User: The target is an Nmd3 N-terminal domain-containing protein from Archaeoglobales: MKHPCLVQIRDVDYKKLEDVVNRAGRFNVEVSKVKNGVDIYFDDVNDARVFISNVKKIHNFSIKFSTRFAGVRGGRVRVLFVYCLRGQHF

The starting nanobody, numbered sequentially, is: QVQLQESGGGLVQAGGSLRLSCAASGSNFEVLLMGWYRQAPGKLRELVAAIADDGNTLYADSVKGRFTISRDNAKNTVYLQMNSLKAEDTAVYYCNALVQYGGGFNDYWGQGTQVTVSS

The predicted pose of the binder on its target:
């Protein structure tokens, strides 16, 4: 069973944010704008981890990981994995 | 690799109680979520209860108020206290664990334990 993943991008400048969103476009994602960045929804946490590994190589982020219950589907518990990638400022 | 072992099933009269246990064993893993599912003959496997590593719980509506899930993180063990049992609770009960390895996540299932509720 695939588990969804939310990748939150926070506190990055516009150029960095644009690059991160472009890189997310190689995956099956939905992107939503929020006040301090973007939310990127992956349908599979494994894809999100590949994405995170890629963007970590180029941009400095602090990363926090958490999980949330995402309801029940097809008689099984769904878990939302959440990674918050927060940029560093000078 | 993680292995799950259920215990505590059996035959019980309607209105009675049972306590199921499931222990996760293996090396170099962390258990994020444990739960109980059940499958009656001719039916799909359904969620009964789940508990996350932070203690948050989720119950099927059909068991709320009658069943209680708990876990002992030190033993990687989950328990299901089943009270006020009914004939419709008759099923094979399966333990499930969502486990984190350093490189990813996997679900593991136990072999199941039979619960039979007689009138």
């Amino acid at each position: 069973m695939k588990h969804p993943c939310l990748v939150q991008i926070r506190d990055v400048d516009y150029k960095k944010l644009e690059d991160v969103v472009n890189r997310a476009g190689r995956f099956n994602v939905e992107v939503s704008k929020v006040k301090n960045g973007v939310d990127i929804y992956f349908d599979d946490v494994n894809d999100a981890r590949v994405f995170i590994s890629n963007v970590k190589k180029i941009h400095n982020f602090s990363i926090k990981f958490s999980t949330r219950f995402a309801g029940v589907r097809g008689g099984r518990v769904r878990v939302l994995f959440v990674y918050c990638l927060r940029g560093q400022h000078f | 690799q993680v292995q799950l072992q259920e215990s505590g099933g059996g035959l019980v009269q309607a209105g009675g109680s049972l306590r199921l246990s499931c222990a996760a064993s293996g090396s170099n893993f962390e258990v994020l979520l444990m739960g109980w599912y059940r499958q009656a003959p001719g039916k799909l496997r359904e969620l009964v209860a789940a508990i996350a590593d932070d203690g948050n719980t989720l119950y099927a509506d059909s068991v709320k108020g009658r069943f209680t899930i708990s876990r002992d993180n030190a033993k990687n063990t989950v328990y299901l206290q089943m009270n006020s049992l009914k004939a419709e609770d008759t099923a094979v009960y399966y333990c499930n664990a969502l486990v984190q390895y350093g490189g990813g996540f996997n679900d593991y299932w136990g072999q199941g334990t039979q619960v039979t509720v007689s009138s």

Advisor: All structures and outcomes here are a model's predictions, plausible but unmeasured.

User: What happens with threonine in place of the binder's Ala50, isoleucine in place of Leu58 and proline in place of Gly103?

Advisor: Predicted affinity falls, so the starting design remains the current lead. Ala50 and Leu58, in CDR2, both rest against target Phe69. The variant cannot be placed reliably, leaving the cause unclear.

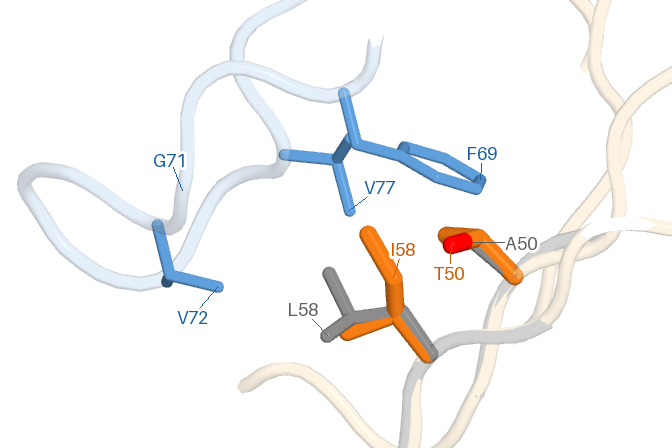
Ile58 and Thr50 are overlaid on the earlier pose near target Phe69 and Val77, with old side chains gray, new ones orange and target residues blue. Only one of the repeated predictions is pictured each time, with dashes for its possible hydrogen bonds; the text goes by what most predictions agree on, which may be fewer bonds.

User: And proline in place of Leu33, valine in place of Gly103 and threonine in place of Phe105?

Advisor: This is a poorer predicted binder, with an uncertain pose. Leu33 in CDR1 covered target Phe69 and Val77, while Phe105 in CDR3 met target Val45, Arg49, Phe65 and Phe81. Losing that hydrophobic bulk may matter.

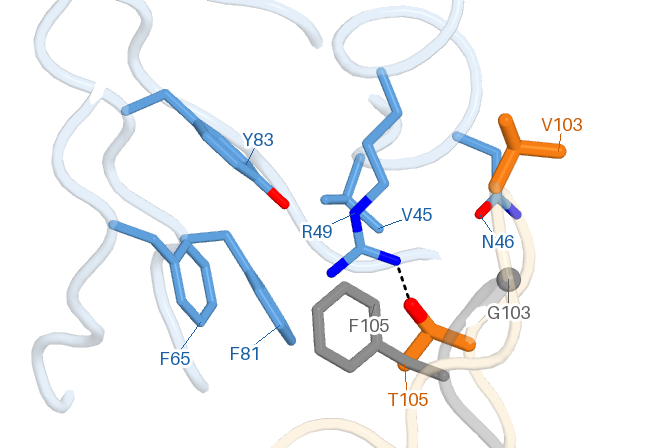
Thr105 and Val103 appear with target Val45, Arg49, Phe65 and Phe81.

User: What about leucine in place of Asn56, tyrosine in place of Gln100 and glutamate in place of Gly104?

Advisor: The set is predicted to be harmless, but brings no gain and is not kept. Tyr100 hydrogen-bonds to target Arg49 and Glu104 meets target Asn46, perhaps offsetting packing lost elsewhere on target Phe65 and Phe69.

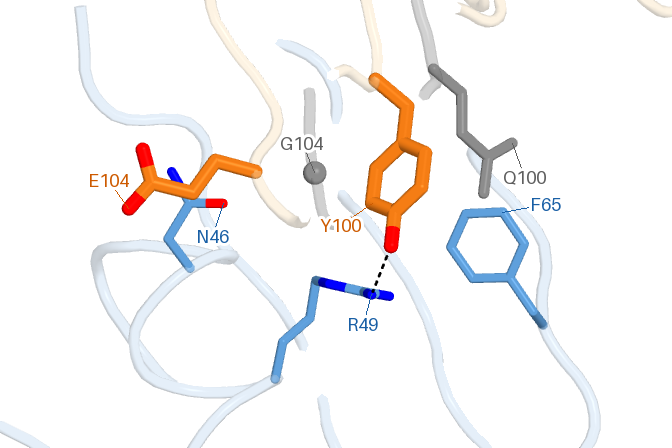
Tyr100 and Glu104 appear with target Asn46, Arg49 and Phe65.

User: Valine in place of Leu33, with asparagine in place of Ala52?

Advisor: Predicted affinity rises, and this becomes the current lead. Both positions still touch target Phe69, and Val33 trades target Val77 for Val79. Asn52 in CDR2 hydrogen-bonds to the backbone and side chain of target Thr67, which alanine's methyl cannot do. That plausibly helps, though neither change is tested alone.

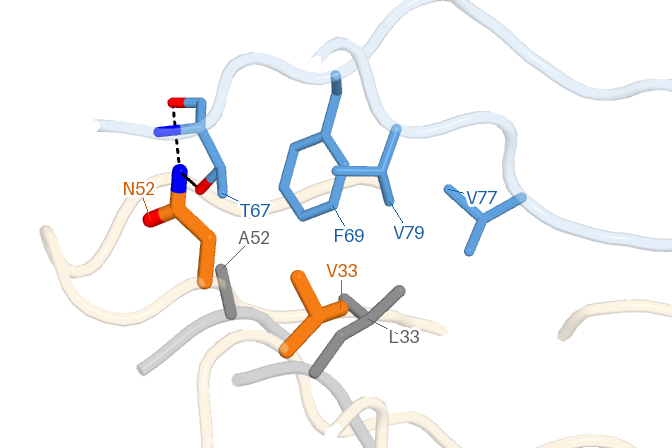
Val33 and Asn52 appear with target Thr67, Phe69, Val77 and Val79.

User: How do valine in place of Leu58 and proline in place of Phe105 fare?

Advisor: They give a better predicted binder, and both carry forward. Val58 stays against target Phe69. Pro105 keeps target Val45 and Phe81, adds His3 and leaves Arg49, which now hydrogen-bonds to binder Gln100. The compact, rigid proline may help CDR3 settle.

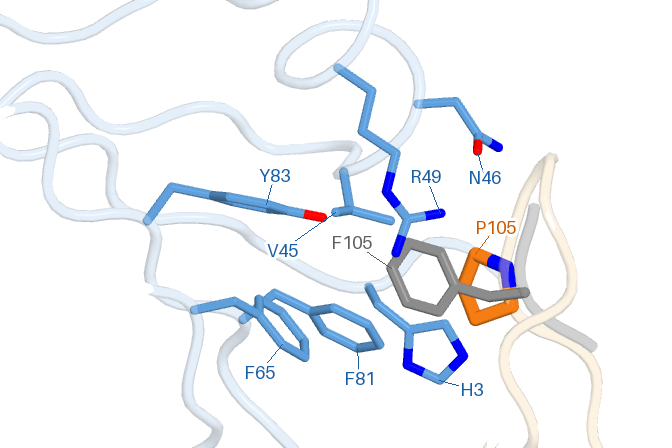
Pro105 appears with target His3, Val45, Arg49 and Phe81.

User: Aspartate in place of Ala50 and isoleucine in place of Thr57?

Advisor: Predicted affinity falls sharply, and no dependable pose emerges. Ala50 lies on target Phe69, which Thr57 only grazes, so burying a charge against that ring is a possible cause.

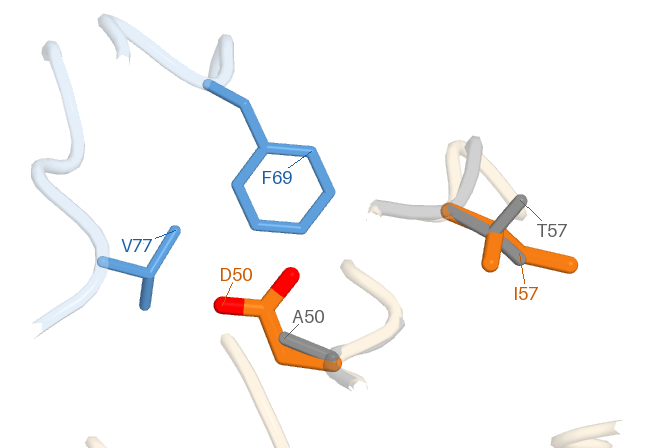
Asp50 and Ile57 are overlaid on the earlier pose near target Phe69 and Val77.

User: What of leucine in place of Ala50 and aspartate in place of Asn52?

Advisor: The pair is predicted to be very harmful. Its placement is unresolved, but leucine may crowd target Phe69, and aspartate lacks the amide hydrogens that Asn52 can offer target Thr67.

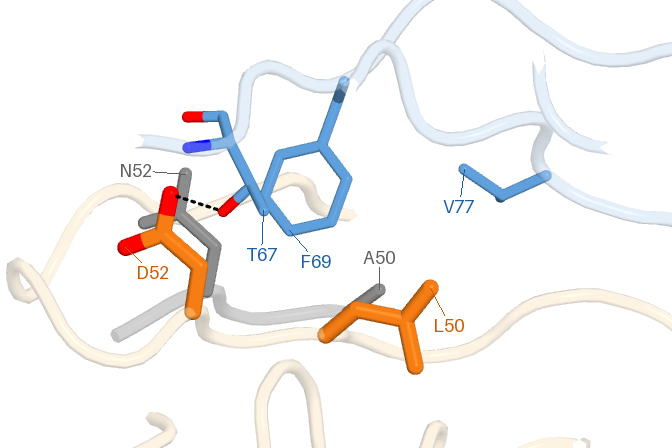
Asp52 and Leu50 appear with target Thr67, Phe69 and Val77.

User: Aspartate in place of Leu32, with methionine in place of Ala50?

Advisor: This variant is far inferior by the score. Position 32 in CDR1 keeps target Phe65 but loses Phe81, while Met50 reaches target Val77 as well as Phe69. Charge beside an aromatic ring, or crowding at 50, could be responsible.

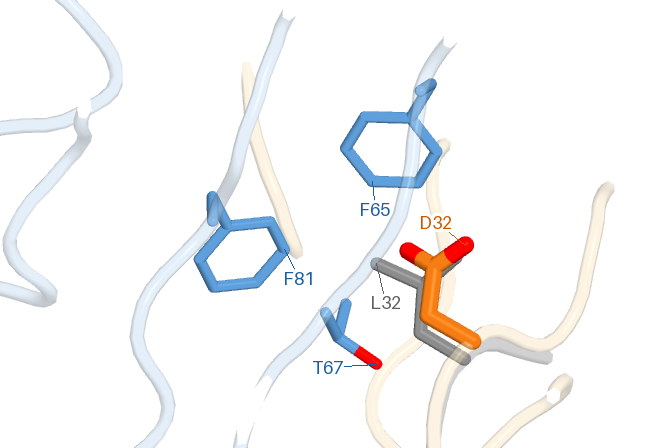
Asp32 appears with target Phe65, Thr67 and Phe81.

User: And glutamate in place of Gly103, with glycine in place of Asp107?

Advisor: Predicted affinity falls. Glu103's backbone bonds to target Arg49, but target Arg76 loses both its salt bridge with Asp107 and its contact with binder Trp109. Those losses probably outweigh the gains.

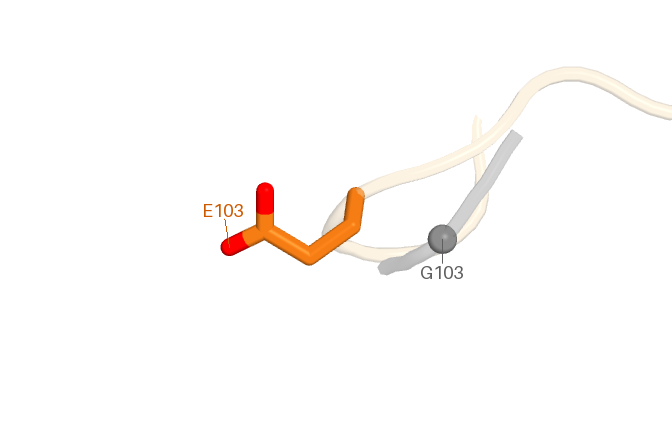
Glu103 is shown with no target residue close enough to draw.

User: Phenylalanine in place of Leu32 and threonine in place of Val58?

Advisor: Predicted affinity is about unchanged, and the current lead stays. Thr58, shaped like valine, still touches target Phe69. Phe32 gives up steady contact with target Phe65 and Phe81, suggesting that packing from this position is dispensable.

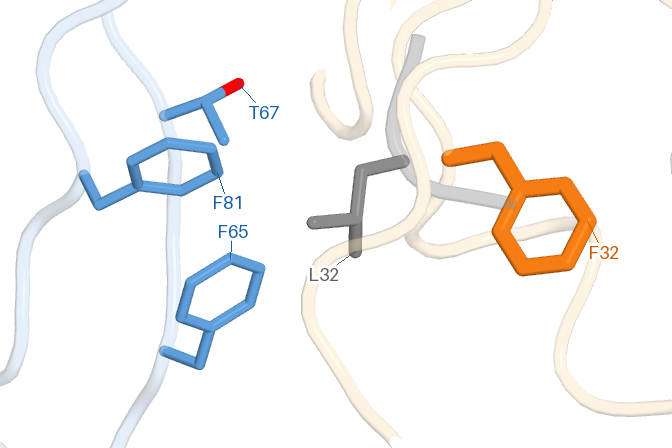
Phe32 appears with target Phe65, Thr67 and Phe81.

User: What about leucine in place of Asp54, histidine in place of Leu98 and aspartate in place of Gln100?

Advisor: That is a much poorer predicted binder. Leu98 in CDR3 nestled against target His3, Val79 and Phe81, which the more polar histidine only brushes. A salt bridge from Asp100 to target Arg49 apparently cannot compensate. Position 54 stays peripheral.

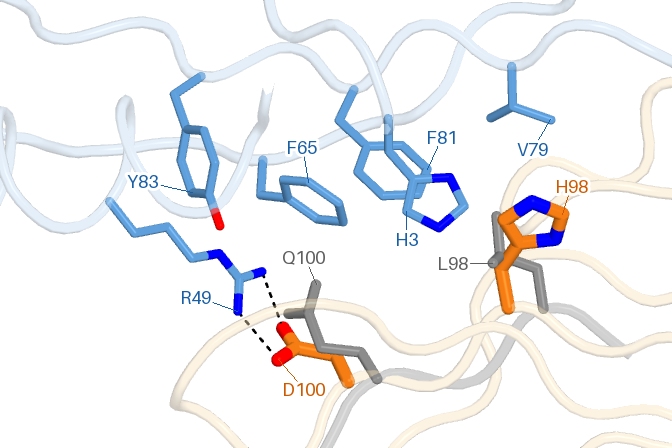
His98 and Asp100 appear with target His3, Arg49, Val79 and Phe81.

User: Aspartate in place of Val33 and tryptophan in place of Asp107?

Advisor: Predicted affinity falls steeply, with no trustworthy pose. The likely problems are a charge where valine met target Phe69 and Val79, and removal of the acid paired with target Arg76.

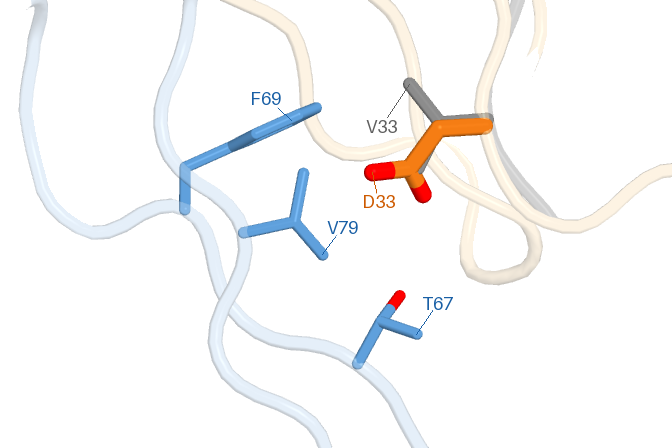
Asp33 is overlaid on the earlier pose near target Thr67, Phe69 and Val79.

User: Tyrosine in place of Ile51, with glycine in place of Asn52?

Advisor: These changes are predicted to be harmful. Position 51 hardly touches the target either way. Glycine loses Asn52's bonds to target Thr67 and most of its contact with Phe69, and a new bond from binder Asp53 to that threonine seems insufficient.

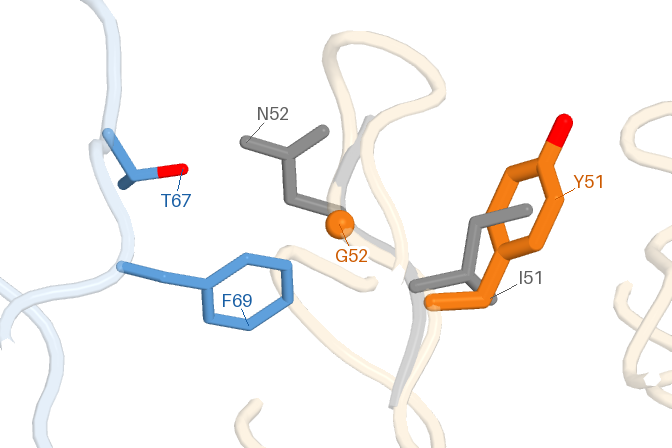
Gly52 and Tyr51 appear with target Thr67 and Phe69.

User: How about glutamate in place of Ala50, asparagine in place of Gly103 and tyrosine in place of Asp107?

Advisor: By the score, this is far inferior. The binding geometry is uncertain, though charge beside target Phe69 and a lost salt bridge to target Arg76 would fit earlier results.

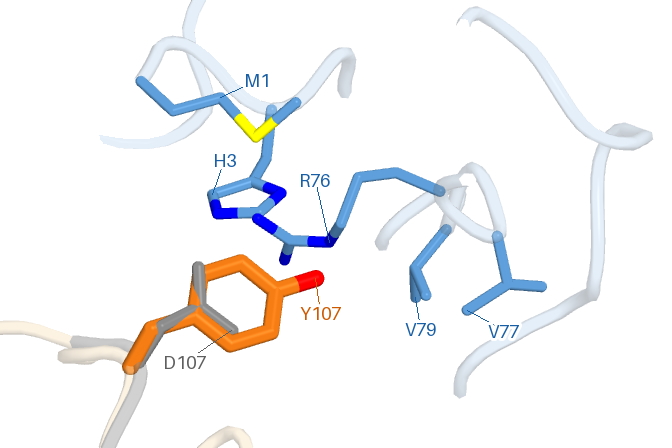
Tyr107 is overlaid on the earlier pose near target His3, Arg76 and Val79.

User: Leucine in place of Ile51 and serine in place of Asn52?

Advisor: The result is a far poorer predicted binder. Ser52 touches target Phe69 but may be too short to bond with Thr67, and binder Val33 loses target Val79. The contacts do not clearly explain why this drop exceeds the glycine variant's.

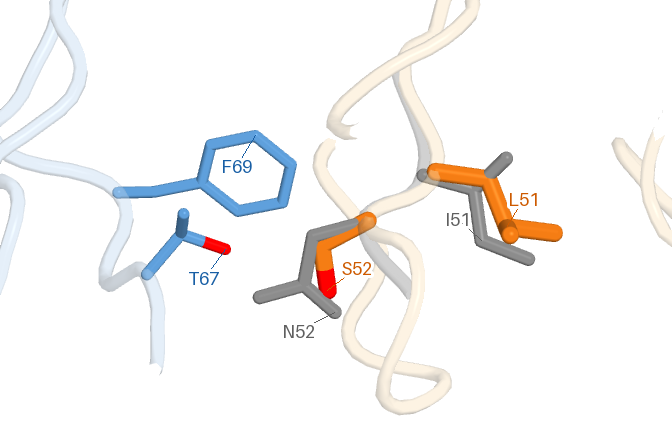
Ser52 and Leu51 appear with target Thr67 and Phe69.

User: Asparagine in place of Val33, with tyrosine in place of Leu98?

Advisor: Predicted affinity falls greatly, and the pose is in doubt. Both original side chains touch target Val79, in a hydrophobic patch that may suit neither a polar amide nor a bulky phenol.

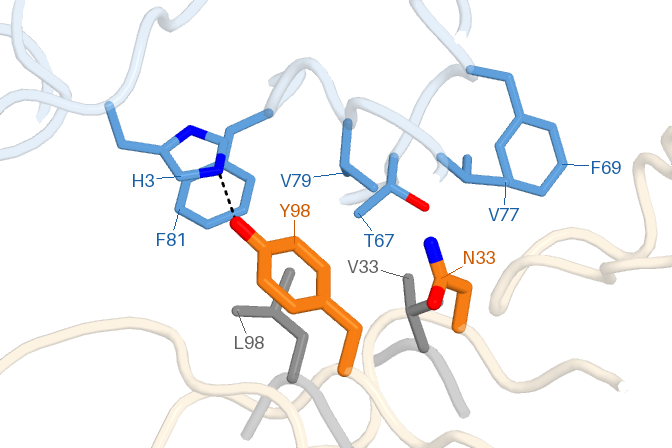
Tyr98 and Asn33 appear with target Phe69, Val79 and Phe81.

User: What about tyrosine in place of Leu32, aspartate in place of Asn56 and glutamate in place of Asp107?

Advisor: Together they are predicted to be helpful, and this becomes the current lead. Glu107 preserves the salt bridge to target Arg76, Asp56 still touches target Phe69, and Tyr32 has no stable contact. Binder Val31, Val33 and Leu47 gain target Phe65, Thr67 and Val72 respectively, while binder Pro105 and Trp109 lose packing. The benefit may come from the interface resettling.

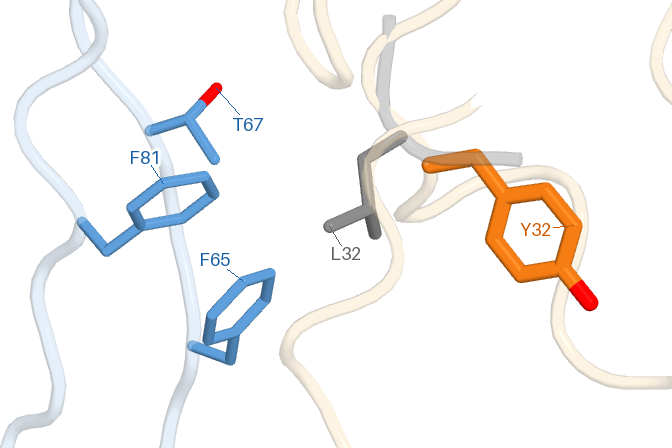
Tyr32 appears with target Phe65, Thr67 and Phe81.

User: Histidine in place of Asn52, threonine in place of Leu98 and glutamate in place of Gly103?

Advisor: This combination is predicted to be very harmful and has no reliable placement. It probably disrupts both Asn52's bonds to target Thr67 and Leu98's fit against target Val79 and Phe81.

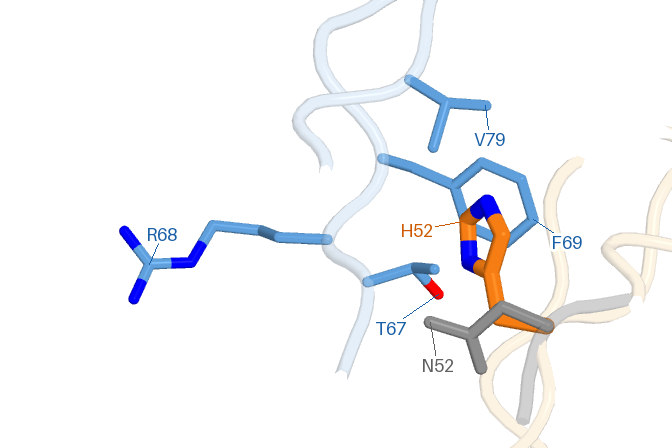
His52 is overlaid on the earlier pose near target Thr67 and Phe69.

User: And methionine in place of Asn52, isoleucine in place of Tyr101 and tyrosine in place of Asn106?

Advisor: Predicted affinity falls a long way. Met52 touches target Phe69 without bonding to Thr67, Ile101 loses target Phe65, and Tyr106 loses the hydrogen bond to target Asn46. Binder Leu47 also drops its backbone bond to target Gly75. New CDR3 bonds elsewhere apparently cannot make up for this.

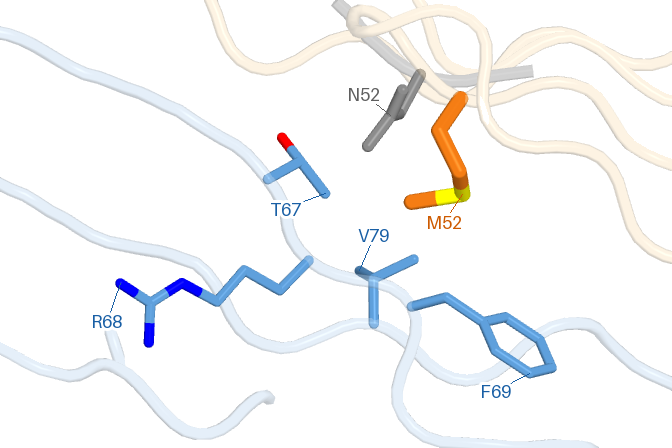
Met52 appears with target Thr67, Arg68 and Phe69.

User: Which design is best overall?

Advisor: The current lead, a far better predicted binder than the start, carries Tyr32, Val33, Asn52, Asp56, Val58, Pro105 and Glu107: QVQLQESGGGLVQAGGSLRLSCAASGSNFEVYVMGWYRQAPGKLRELVAAINDDGDTVYADSVKGRFTISRDNAKNTVYLQMNSLKAEDTAVYYCNALVQYGGGPNEYWGQGTQVTVSS

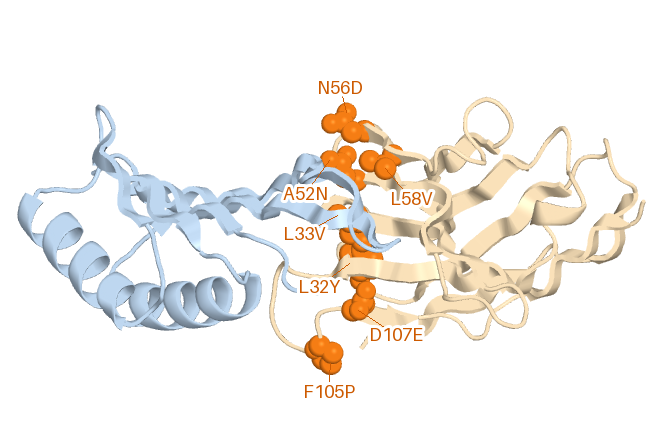
The final complex shows the target in pale blue, the binder in pale orange and changed side chains as orange spheres.

User: What does this target want from a binder?

Advisor: The predictions favor modest hydrophobic side chains over the target's Phe69, Val77, Val79 and Phe81, supplied by binder Val33, Ala50, Val58 and Leu98. Around them, they favor asparagine at 52 for target Thr67 and an acid at 107 for target Arg76. Framework Tyr37 and Leu47 bond to the target's backbone, while CDR3 bonds to target Asn46 and Arg49.

Since the changes come in groups, individual effects are inferred. Still, the predictions disfavor charge or bulk at binder position 50, polar residues at 33, replacing Asn52 or Leu98, and removing the acid at 107.